The starting design was a 120-residue nanobody set against the strands and loops of a Rieske (2Fe-2S) iron-sulfur domain protein from Planctomycetota. Every structure and binding outcome described here came from prediction, and nothing was measured.

Target sequence: MSSPNSSERTNPESPLGCGDDAVGPNGAPWRTVARVGEIAPATGKGFVVEGRLVAVFFDGSAHYAIDDFCPHQGAELHDGLVFDQSVTCRHHGWRFCLKTGRWIDGRRDGVEAYPVRVVGDEIQVAVPSS

Starting nanobody: EVQLLESGGGEVQPGGSLRLSCAASGFTLSDWPMSWYRQAPGKQREWVSVIMSSGTLFYAESVKGRFTISRDNAKNTLYLQMSSLRAEDTAVYYCAKPFLDGKGKQSDYWGQGTLVTVKP

Predicted starting complex, target first:
Amino acid sequence: MSSPNSSERTNPESPLGCGDDAVGPNGAPWRTVARVGEIAPATGKGFVVEGRLVAVFFDGSAHYAIDDFCPHQGAELHDGLVFDQSVTCRHHGWRFCLKTGRWIDGRRDGVEAYPVRVVGDEIQVAVPSS
Amino acid sequence: EVQLLESGGGEVQPGGSLRLSCAASGFTLSDWPMSWYRQAPGKQREWVSVIMSSGTLFYAESVKGRFTISRDNAKNTLYLQMSSLRAEDTAVYYCAKPFLDGKGKQSDYWGQGTLVTVKP
Repeated sequence: MSSPNSSERTNPESPLGCGDDAVGPNGAPWRTVARVGEIAPATGKGFVVEGRLVAVFFDGSAHYAIDDFCPHQGAELHDGLVFDQSVTCRHHGWRFCLKTGRWIDGRRDGVEAYPVRVVGDEIQVAVPSS
Repeated sequence: EVQLLESGGGEVQPGGSLRLSCAASGFTLSDWPMSWYRQAPGKQREWVSVIMSSGTLFYAESVKGRFTISRDNAKNTLYLQMSSLRAEDTAVYYCAKPFLDGKGKQSDYWGQGTLVTVKP
């Protein structure tokens, strides 16, 4: 998807003359996945970003990005039940923190969480290439 | 253990068609998102297509309208139907099953690949 040019406003948080606006804090380039409003509150949508399967959620206040498959048996996470900054996999009830990707009810690592930002009306994620 | 075996590659004229197969064992293929990737000589491996466990399909822009991903759950087999082939499609094609590695990072099991050569 091409990025729309909806506004000429610059991001005031960027350092003057020291641009790394092209990459997120994990060093990966930002990619636009959707526009604000395309992901309804308390829902998610799935995307393929740099070959990775990524779910992007909106909880009504903020956007989050995590892997879009449950490590247990591969079910998509983007259509899980969103509640209290977590997503519950519809098939086996595993819950993951949207901020961190941690498996909430377990003792193991969960899924990967990715940086997400909104620039103008674009929702962008930073996903390392595989 | 997870095993993936691609087949169906070969030489084809421009505009021709091929169907690739990936026989999977060690897991139920329909439970997982399953992808095709390709790697041309001297190039980085690139993603081609995925079928999600729900059956939802995604394609790289370079192959939309020409390639179709599908699966046969009874045979535990993934397919890639390729048509309108071009010289740029020459590559080794791989099927892939995702997993999370020991650090929680998304990675893939790969097959050995099958070579598709589109004559210039």

With residues numbered sequentially along each chain, Trp32 and Pro33 of CDR1 and Pro98, Leu100 and Gln106 of CDR3 gathered around target Phe69. In CDR2, Ser53 and Ser54 hydrogen-bonded to target Glu76. From the framework, Trp47 rested on target Val48 and Gly51, and Tyr37 bonded to that glycine's backbone. Each mutant was made from the best design so far, called the parent sequence, and all mutations were in the binder.

## Mutant 1: Ser54Lys + Leu100Phe + Gln106Ile

Ser54 bonded to target Glu76, and Leu100 lay against target Phe69, Pro71 and Val111. Gln106 contacted target Arg52 and Phe69 while hydrogen-bonding to Asp67 and the Leu53 backbone.

Together the mutations were predicted to destabilize the complex severely and were dropped. No reliable binding arrangement emerged, and with three contact residues altered, the cause could not be assigned.

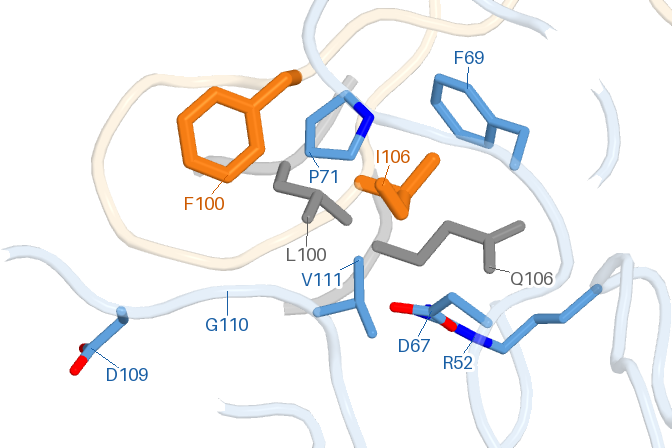
Gln106Ile and Leu100Phe are shown with old side chains in gray, new ones in orange, and target residues, including Asp67, Phe69 and Pro71, in blue. Each close-up shows one of several predicted models, with close polar atoms joined by dashes; the description keeps to bonds found in a majority of the models.

## Mutant 2: Asp31Asn + Leu100Arg + Gln106Tyr

Asp31 in CDR1 only grazed target Gln73, Gly74 and Ala75, while Leu100 and Gln106 both leaned on target Phe69.

Predicted stability was about the same, so the parent sequence stayed. Arg100 formed a salt bridge with target Asp67, and Tyr106 covered target Arg52, Asp67 and Phe69. These contacts may have offset the loss of the glutamine's hydrogen bonds and of Ser53's bond to target Glu76.

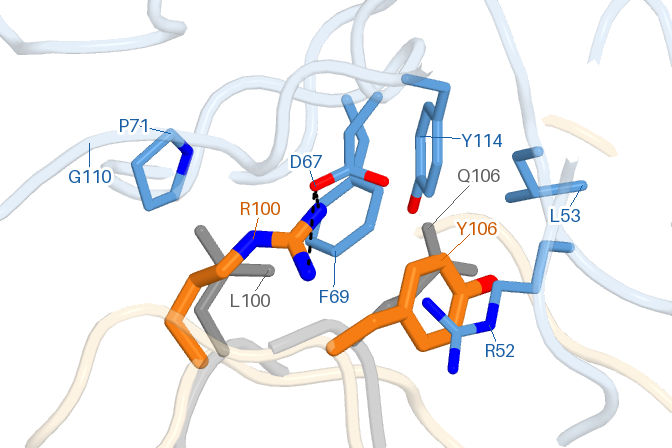
Gln106Tyr and Leu100Arg appear with target Arg52, Asp67 and Phe69.

## Mutant 3: Pro33Asp + Leu100Gln

Pro33 nestled against target Leu53, Phe69 and Gly74, and Leu100 against target Phe69, Pro71 and Val111.

The pair was predicted to destabilize the complex greatly and was discarded. The binder could not be placed with confidence. A carboxylate beside target Leu53 and Phe69 would plausibly be costly to bury, although neither mutation was tested alone.

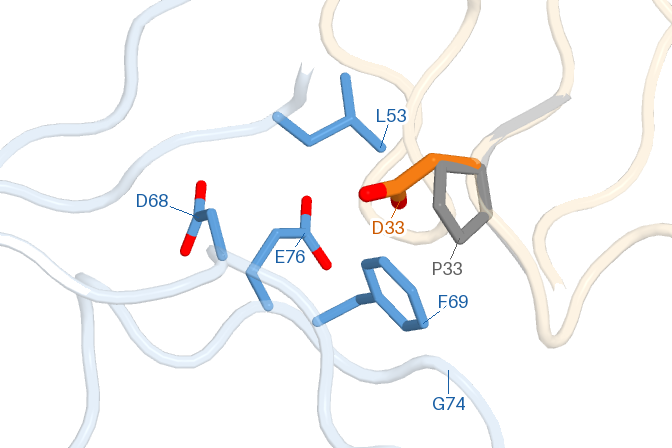
Pro33Asp is laid onto the parent's pose near target Leu53, Phe69 and Gly74.

## Mutant 4: Gln106Ala

Gln106 combined packing against target Arg52 and Phe69 with hydrogen bonds to target Asp67 and the Leu53 backbone.

A large predicted destabilization ruled alanine out, and no dependable pose remained. Since tyrosine had been tolerated in mutant 2, the site probably needed a side chain with enough reach to cover this surface, which a methyl group lacks.

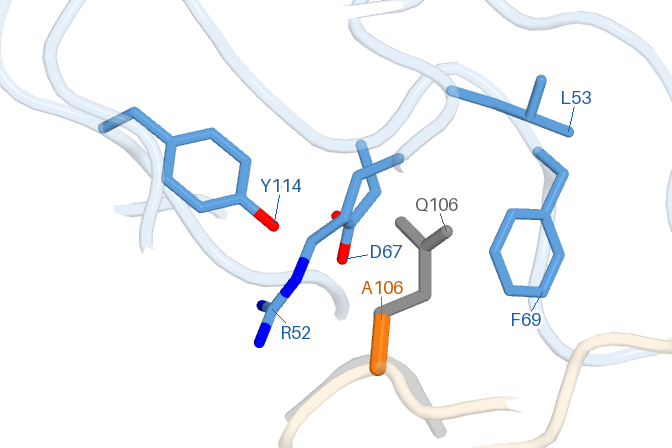
Gln106Ala is shown among target Arg52, Leu53, Asp67 and Phe69.

## Mutant 5: Asp31Asn + Lys105Arg

Asp31 skimmed target Gln73 through Ala75, and Lys105 in CDR3 formed a salt bridge with target Glu112.

The mutations were predicted to leave stability essentially unchanged and were not kept. Asn31 remained peripheral, and Arg105 only brushed target Glu112, suggesting that the salt bridge had contributed little.

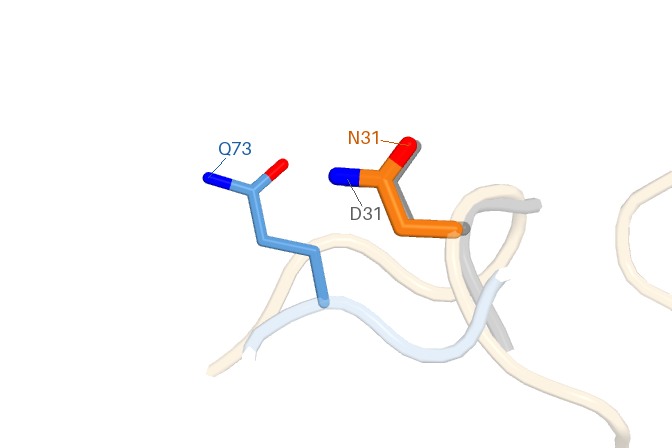
Asp31Asn appears beside target Gln73.

## Mutant 6: Trp32Glu

Trp32 spread across target Phe69 and the loop from Pro71 to Gly74.

Glutamate was predicted to destabilize the complex, and tryptophan stayed. The mutant had no trustworthy pose, but a flexible, charged side chain was probably a poor substitute for the broad indole ring.

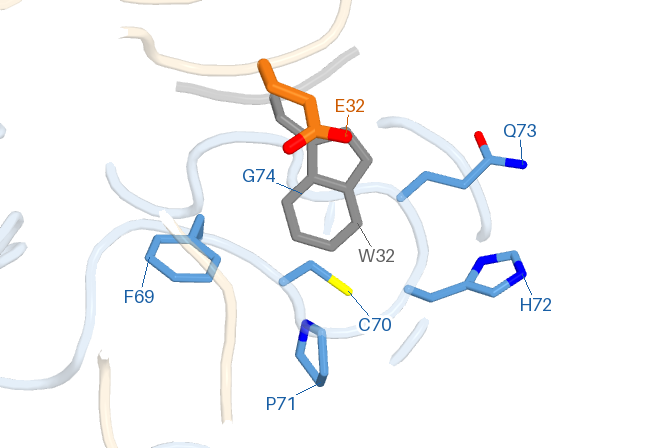
Trp32Glu is shown against target Phe69 through Gly74.

## Mutant 7: Ser54Asn

Ser54 held target Glu76 through both its backbone and its hydroxyl.

Predicted stability hardly moved, leaving the parent sequence in place. Asn54 bonded to target Asp79 instead, while Trp32 lost contact with target Pro71 and Trp47 with target Gly51. One polar partner apparently could stand in for another.

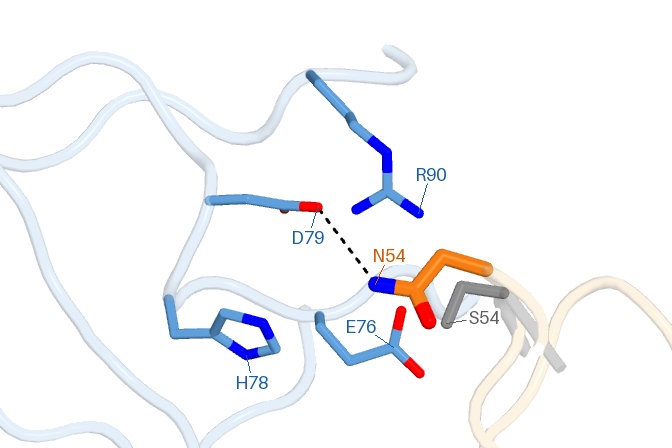
Ser54Asn appears with target Glu76, His78, Asp79 and Arg90.

## Mutant 8: Trp32Ser

Serine replaced the tryptophan lying over target Phe69 and Pro71 through Gly74.

This mutation was predicted to destabilize the complex and was set aside, with its pose uncertain. Because both an acidic and a neutral replacement fared worse, lost aromatic surface was a likelier explanation than charge alone.

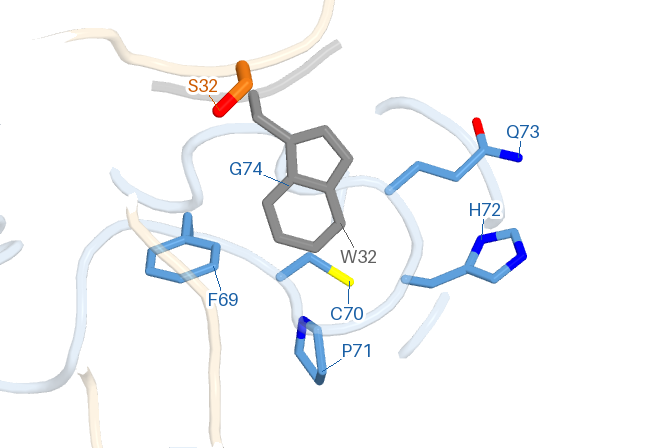
Trp32Ser is shown beside target Phe69 through Gly74.

## Mutant 9: Phe58Leu

Phe58 in CDR2 rested on Val48, in a target strand.

Leucine was predicted to stabilize the complex and entered the parent sequence. It made only light contact with target Gly46, Phe47 and Val48. Elsewhere, Ser53 gained a backbone hydrogen bond to target Glu76 and Pro98 reached target Leu53, while Trp32, Trp47 and Met52 lost contact with target Pro71, Gly51 and Leu53, respectively. The smaller side chain may have let the binder settle differently.

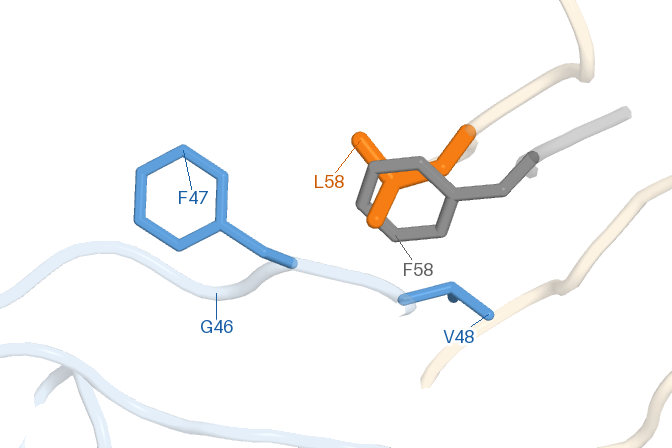
Phe58Leu appears next to target Gly46, Phe47 and Val48.

## Mutant 10: Asp31Asn

In the new parent sequence, Asp31 still lay at the fringe of target Gln73, Gly74 and Ala75.

The mutation was predicted neither to stabilize nor to destabilize the complex appreciably, and was not adopted. Asn31 was equally detached, and Pro33 lost contact with target Gly74. The charge here seemed to matter little.

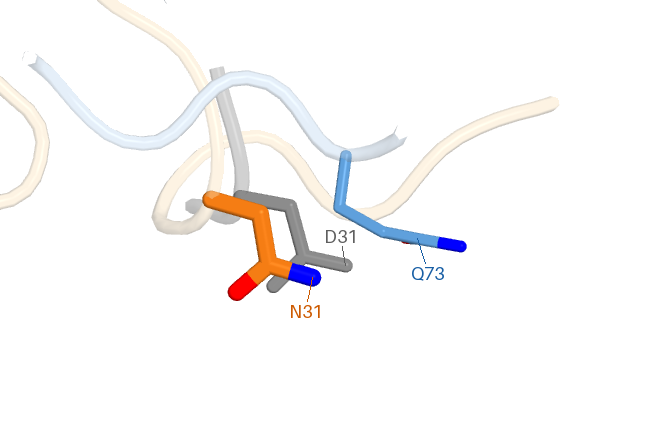
Asp31Asn is shown near target Gln73.

## Mutant 11: Asp31Asn + Leu100Gln + Lys105Arg

Asp31 bordered target Gln73 through Ala75, Leu100 contacted target Phe69, Pro71 and Val111, and Lys105 paired with target Glu112.

The combination was predicted to stabilize the complex, and all three mutations were carried forward. Asn31 made a backbone-to-backbone hydrogen bond with target Ala75. Gln100 retained contact with target Pro71 and bonded to the backbone of target Gly110. Meanwhile, the salt bridge disappeared, Ser54 lost its bonds to target Glu76, and Pro33 traded target Gly74 for Glu76.

Glutamine's amide can satisfy a loop backbone as leucine cannot, and the other two mutations had been neutral earlier. Leu100Gln was never isolated, however, so the credit belonged to the set.

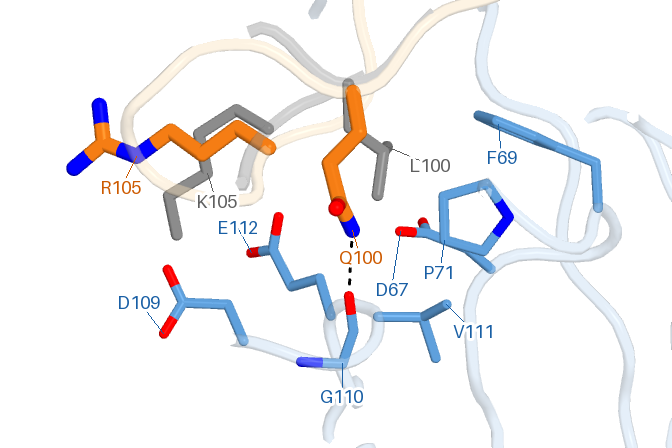
Leu100Gln and Lys105Arg appear with target Pro71, Gly110 and Glu112.

## Mutant 12: Pro98Ile

Pro98 sat against target Leu53 and Phe69.

Isoleucine was predicted to destabilize the complex sharply and was rejected, with no convincing pose. Hydrophobicity alone seemed insufficient, perhaps because proline's compact ring both fitted the patch and shaped CDR3.

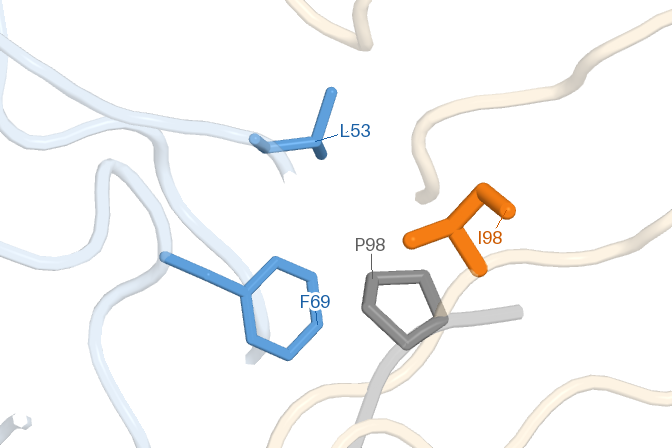
Pro98Ile is shown with target Leu53 and Phe69.

## Mutant 13: Asp108Glu

Asp108 in CDR3 scarcely reached target Gly51.

Lengthening it was predicted to destabilize the complex, so aspartate remained. Glu108 made the same faint contact, which left the result unexplained.

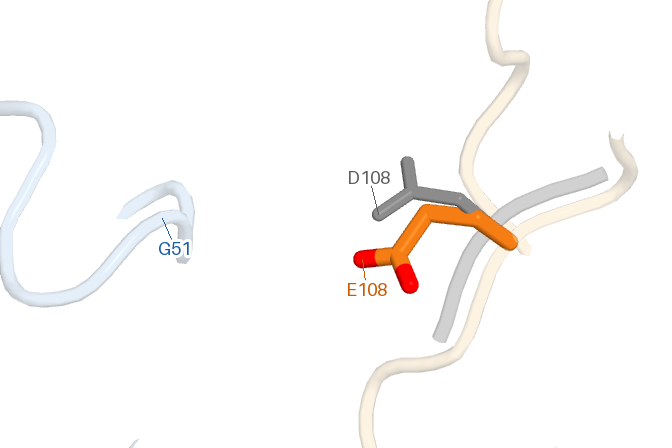
Asp108Glu appears beside target Gly51.

## Mutant 14: Ser54Pro

By now Ser54 was only loosely in touch with target Glu76 and Arg90.

Proline brought a large predicted destabilization and was not retained. The binder adopted a different pose, with Pro54 against the target's terminal Ser130. As asparagine had been tolerated, proline's restricted backbone may have distorted CDR2.

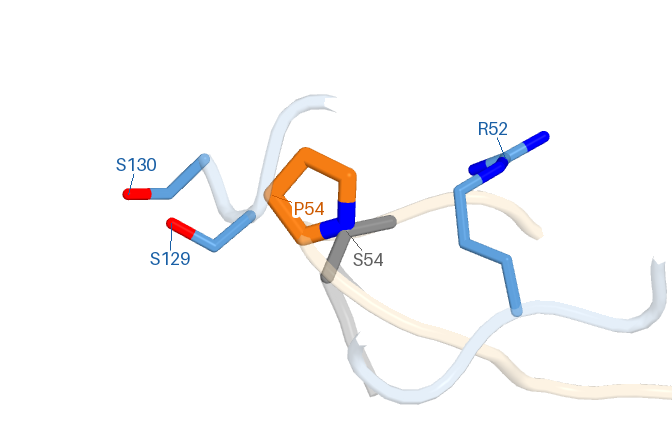
Ser54Pro is shown near target Arg52, Ser129 and Ser130, with the old binder laid onto the new pose.

## Mutant 15: Met52His + Ser53Tyr + Phe99Val

Met52 lay on target Glu76, Ser53 hydrogen-bonded to target Glu76 and Arg90, and Phe99 grazed target Phe69.

These mutations were predicted to destabilize the complex strongly, and the parent sequence stood. No reliable pose was found. Tyrosine may have crowded the serine's polar site, but the other mutations could also have contributed.

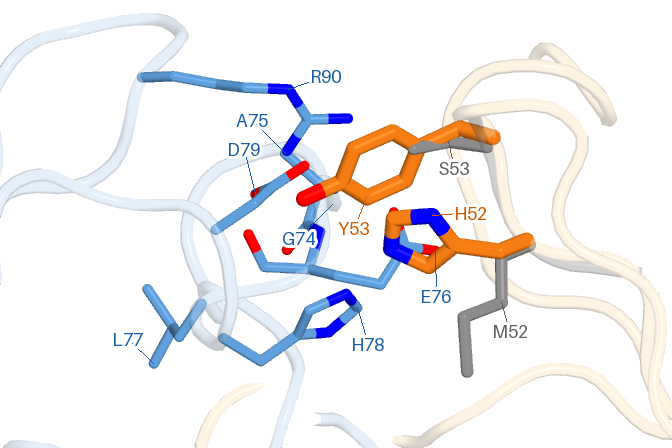
Ser53Tyr and Met52His are laid onto the parent's pose near target Glu76 and Arg90.

## Mutant 16: Phe99Tyr + Asp108Tyr

Both CDR3 residues made marginal contacts, Phe99 with target Phe69 and Asp108 with target Gly51.

The two tyrosines were predicted to stabilize the complex and joined the parent sequence. Tyr99 stayed marginal, whereas Tyr108 hydrogen-bonded to the backbone of target Gly51. Unlike aspartate or glutamate, tyrosine offers a hydrogen-bond donor on a long, rigid side chain. That may have helped, though the two mutations were not separated.

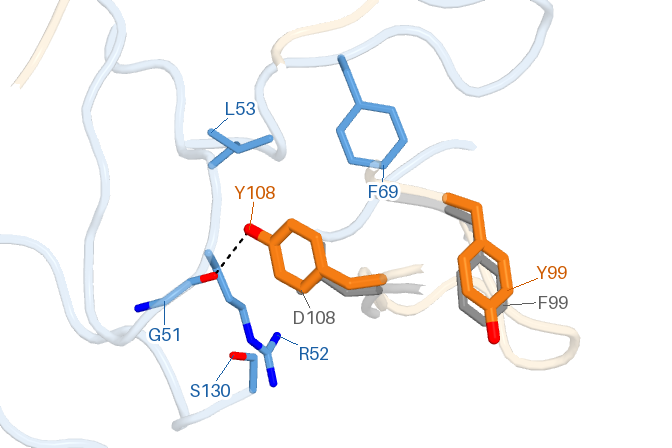
Asp108Tyr and Phe99Tyr appear with target Gly51, Arg52, Leu53 and Phe69.

## Mutant 17: Leu29Phe

Leu29 in CDR1 had no persistent contact with the target.

Phenylalanine was predicted to stabilize the complex and was kept. It made no lasting contact either, but Asn31 gained a hydrogen bond to the backbone of target Gln73, and Leu58 settled on target Phe47, while Pro33 left target Phe69. The effect was probably indirect, perhaps through repacking beneath CDR1.

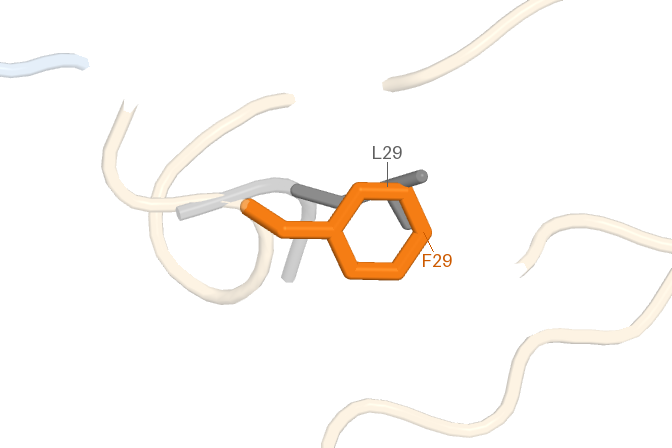
Leu29Phe is shown with no target residue close enough to draw.

## The resulting design

Mutant 17 was the best design overall, predicted to form a far more stable complex than the starting nanobody. It carried Leu29Phe + Asp31Asn + Phe58Leu + Phe99Tyr + Leu100Gln + Lys105Arg + Asp108Tyr.

Final nanobody: EVQLLESGGGEVQPGGSLRLSCAASGFTFSNWPMSWYRQAPGKQREWVSVIMSSGTLLYAESVKGRFTISRDNAKNTLYLQMSSLRAEDTAVYYCAKPYQDGKGRQSYYWGQGTLVTVKP

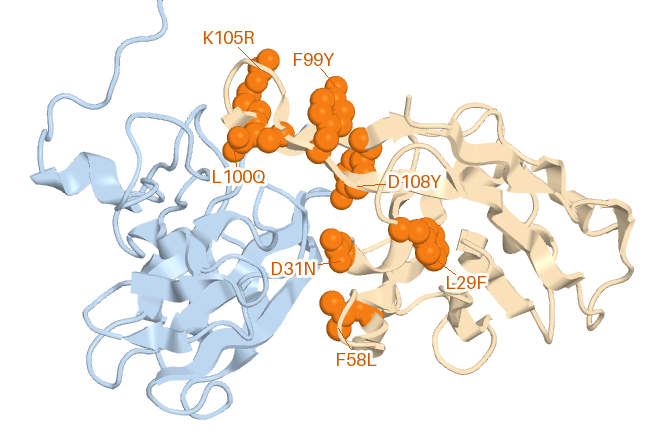
The whole final complex is shown with the target in pale blue, the binder in pale orange, and side chains that differ from the start as orange spheres.

## What the target wanted from a binder

The predictions favored preserving the core around target Leu53 and Phe69: a broad aromatic at binder position 32, compact prolines at 33 and 98, and a side chain at 106 long enough to cover target Arg52 and Asp67. Near target Glu76, they favored keeping Met52 and the small, hydrogen-bonding Ser53, although these were only changed as part of a group.

Around that core, the preferred designs bonded to the target's loop backbone through Asn31, Gln100 and Tyr108, each introduced alongside other mutations, as well as the original Tyr37. Leucine at 58 and phenylalanine at 29 each improved predicted stability, apparently by adjusting the fit, while the salt bridge from position 105 seemed dispensable.

The predictions argued against small or acidic replacements for Trp32, alanine at 106, isoleucine at 98, proline at 54 and glutamate at 108. With less certainty, they also disfavored a negative charge at 33 and bulk at 53.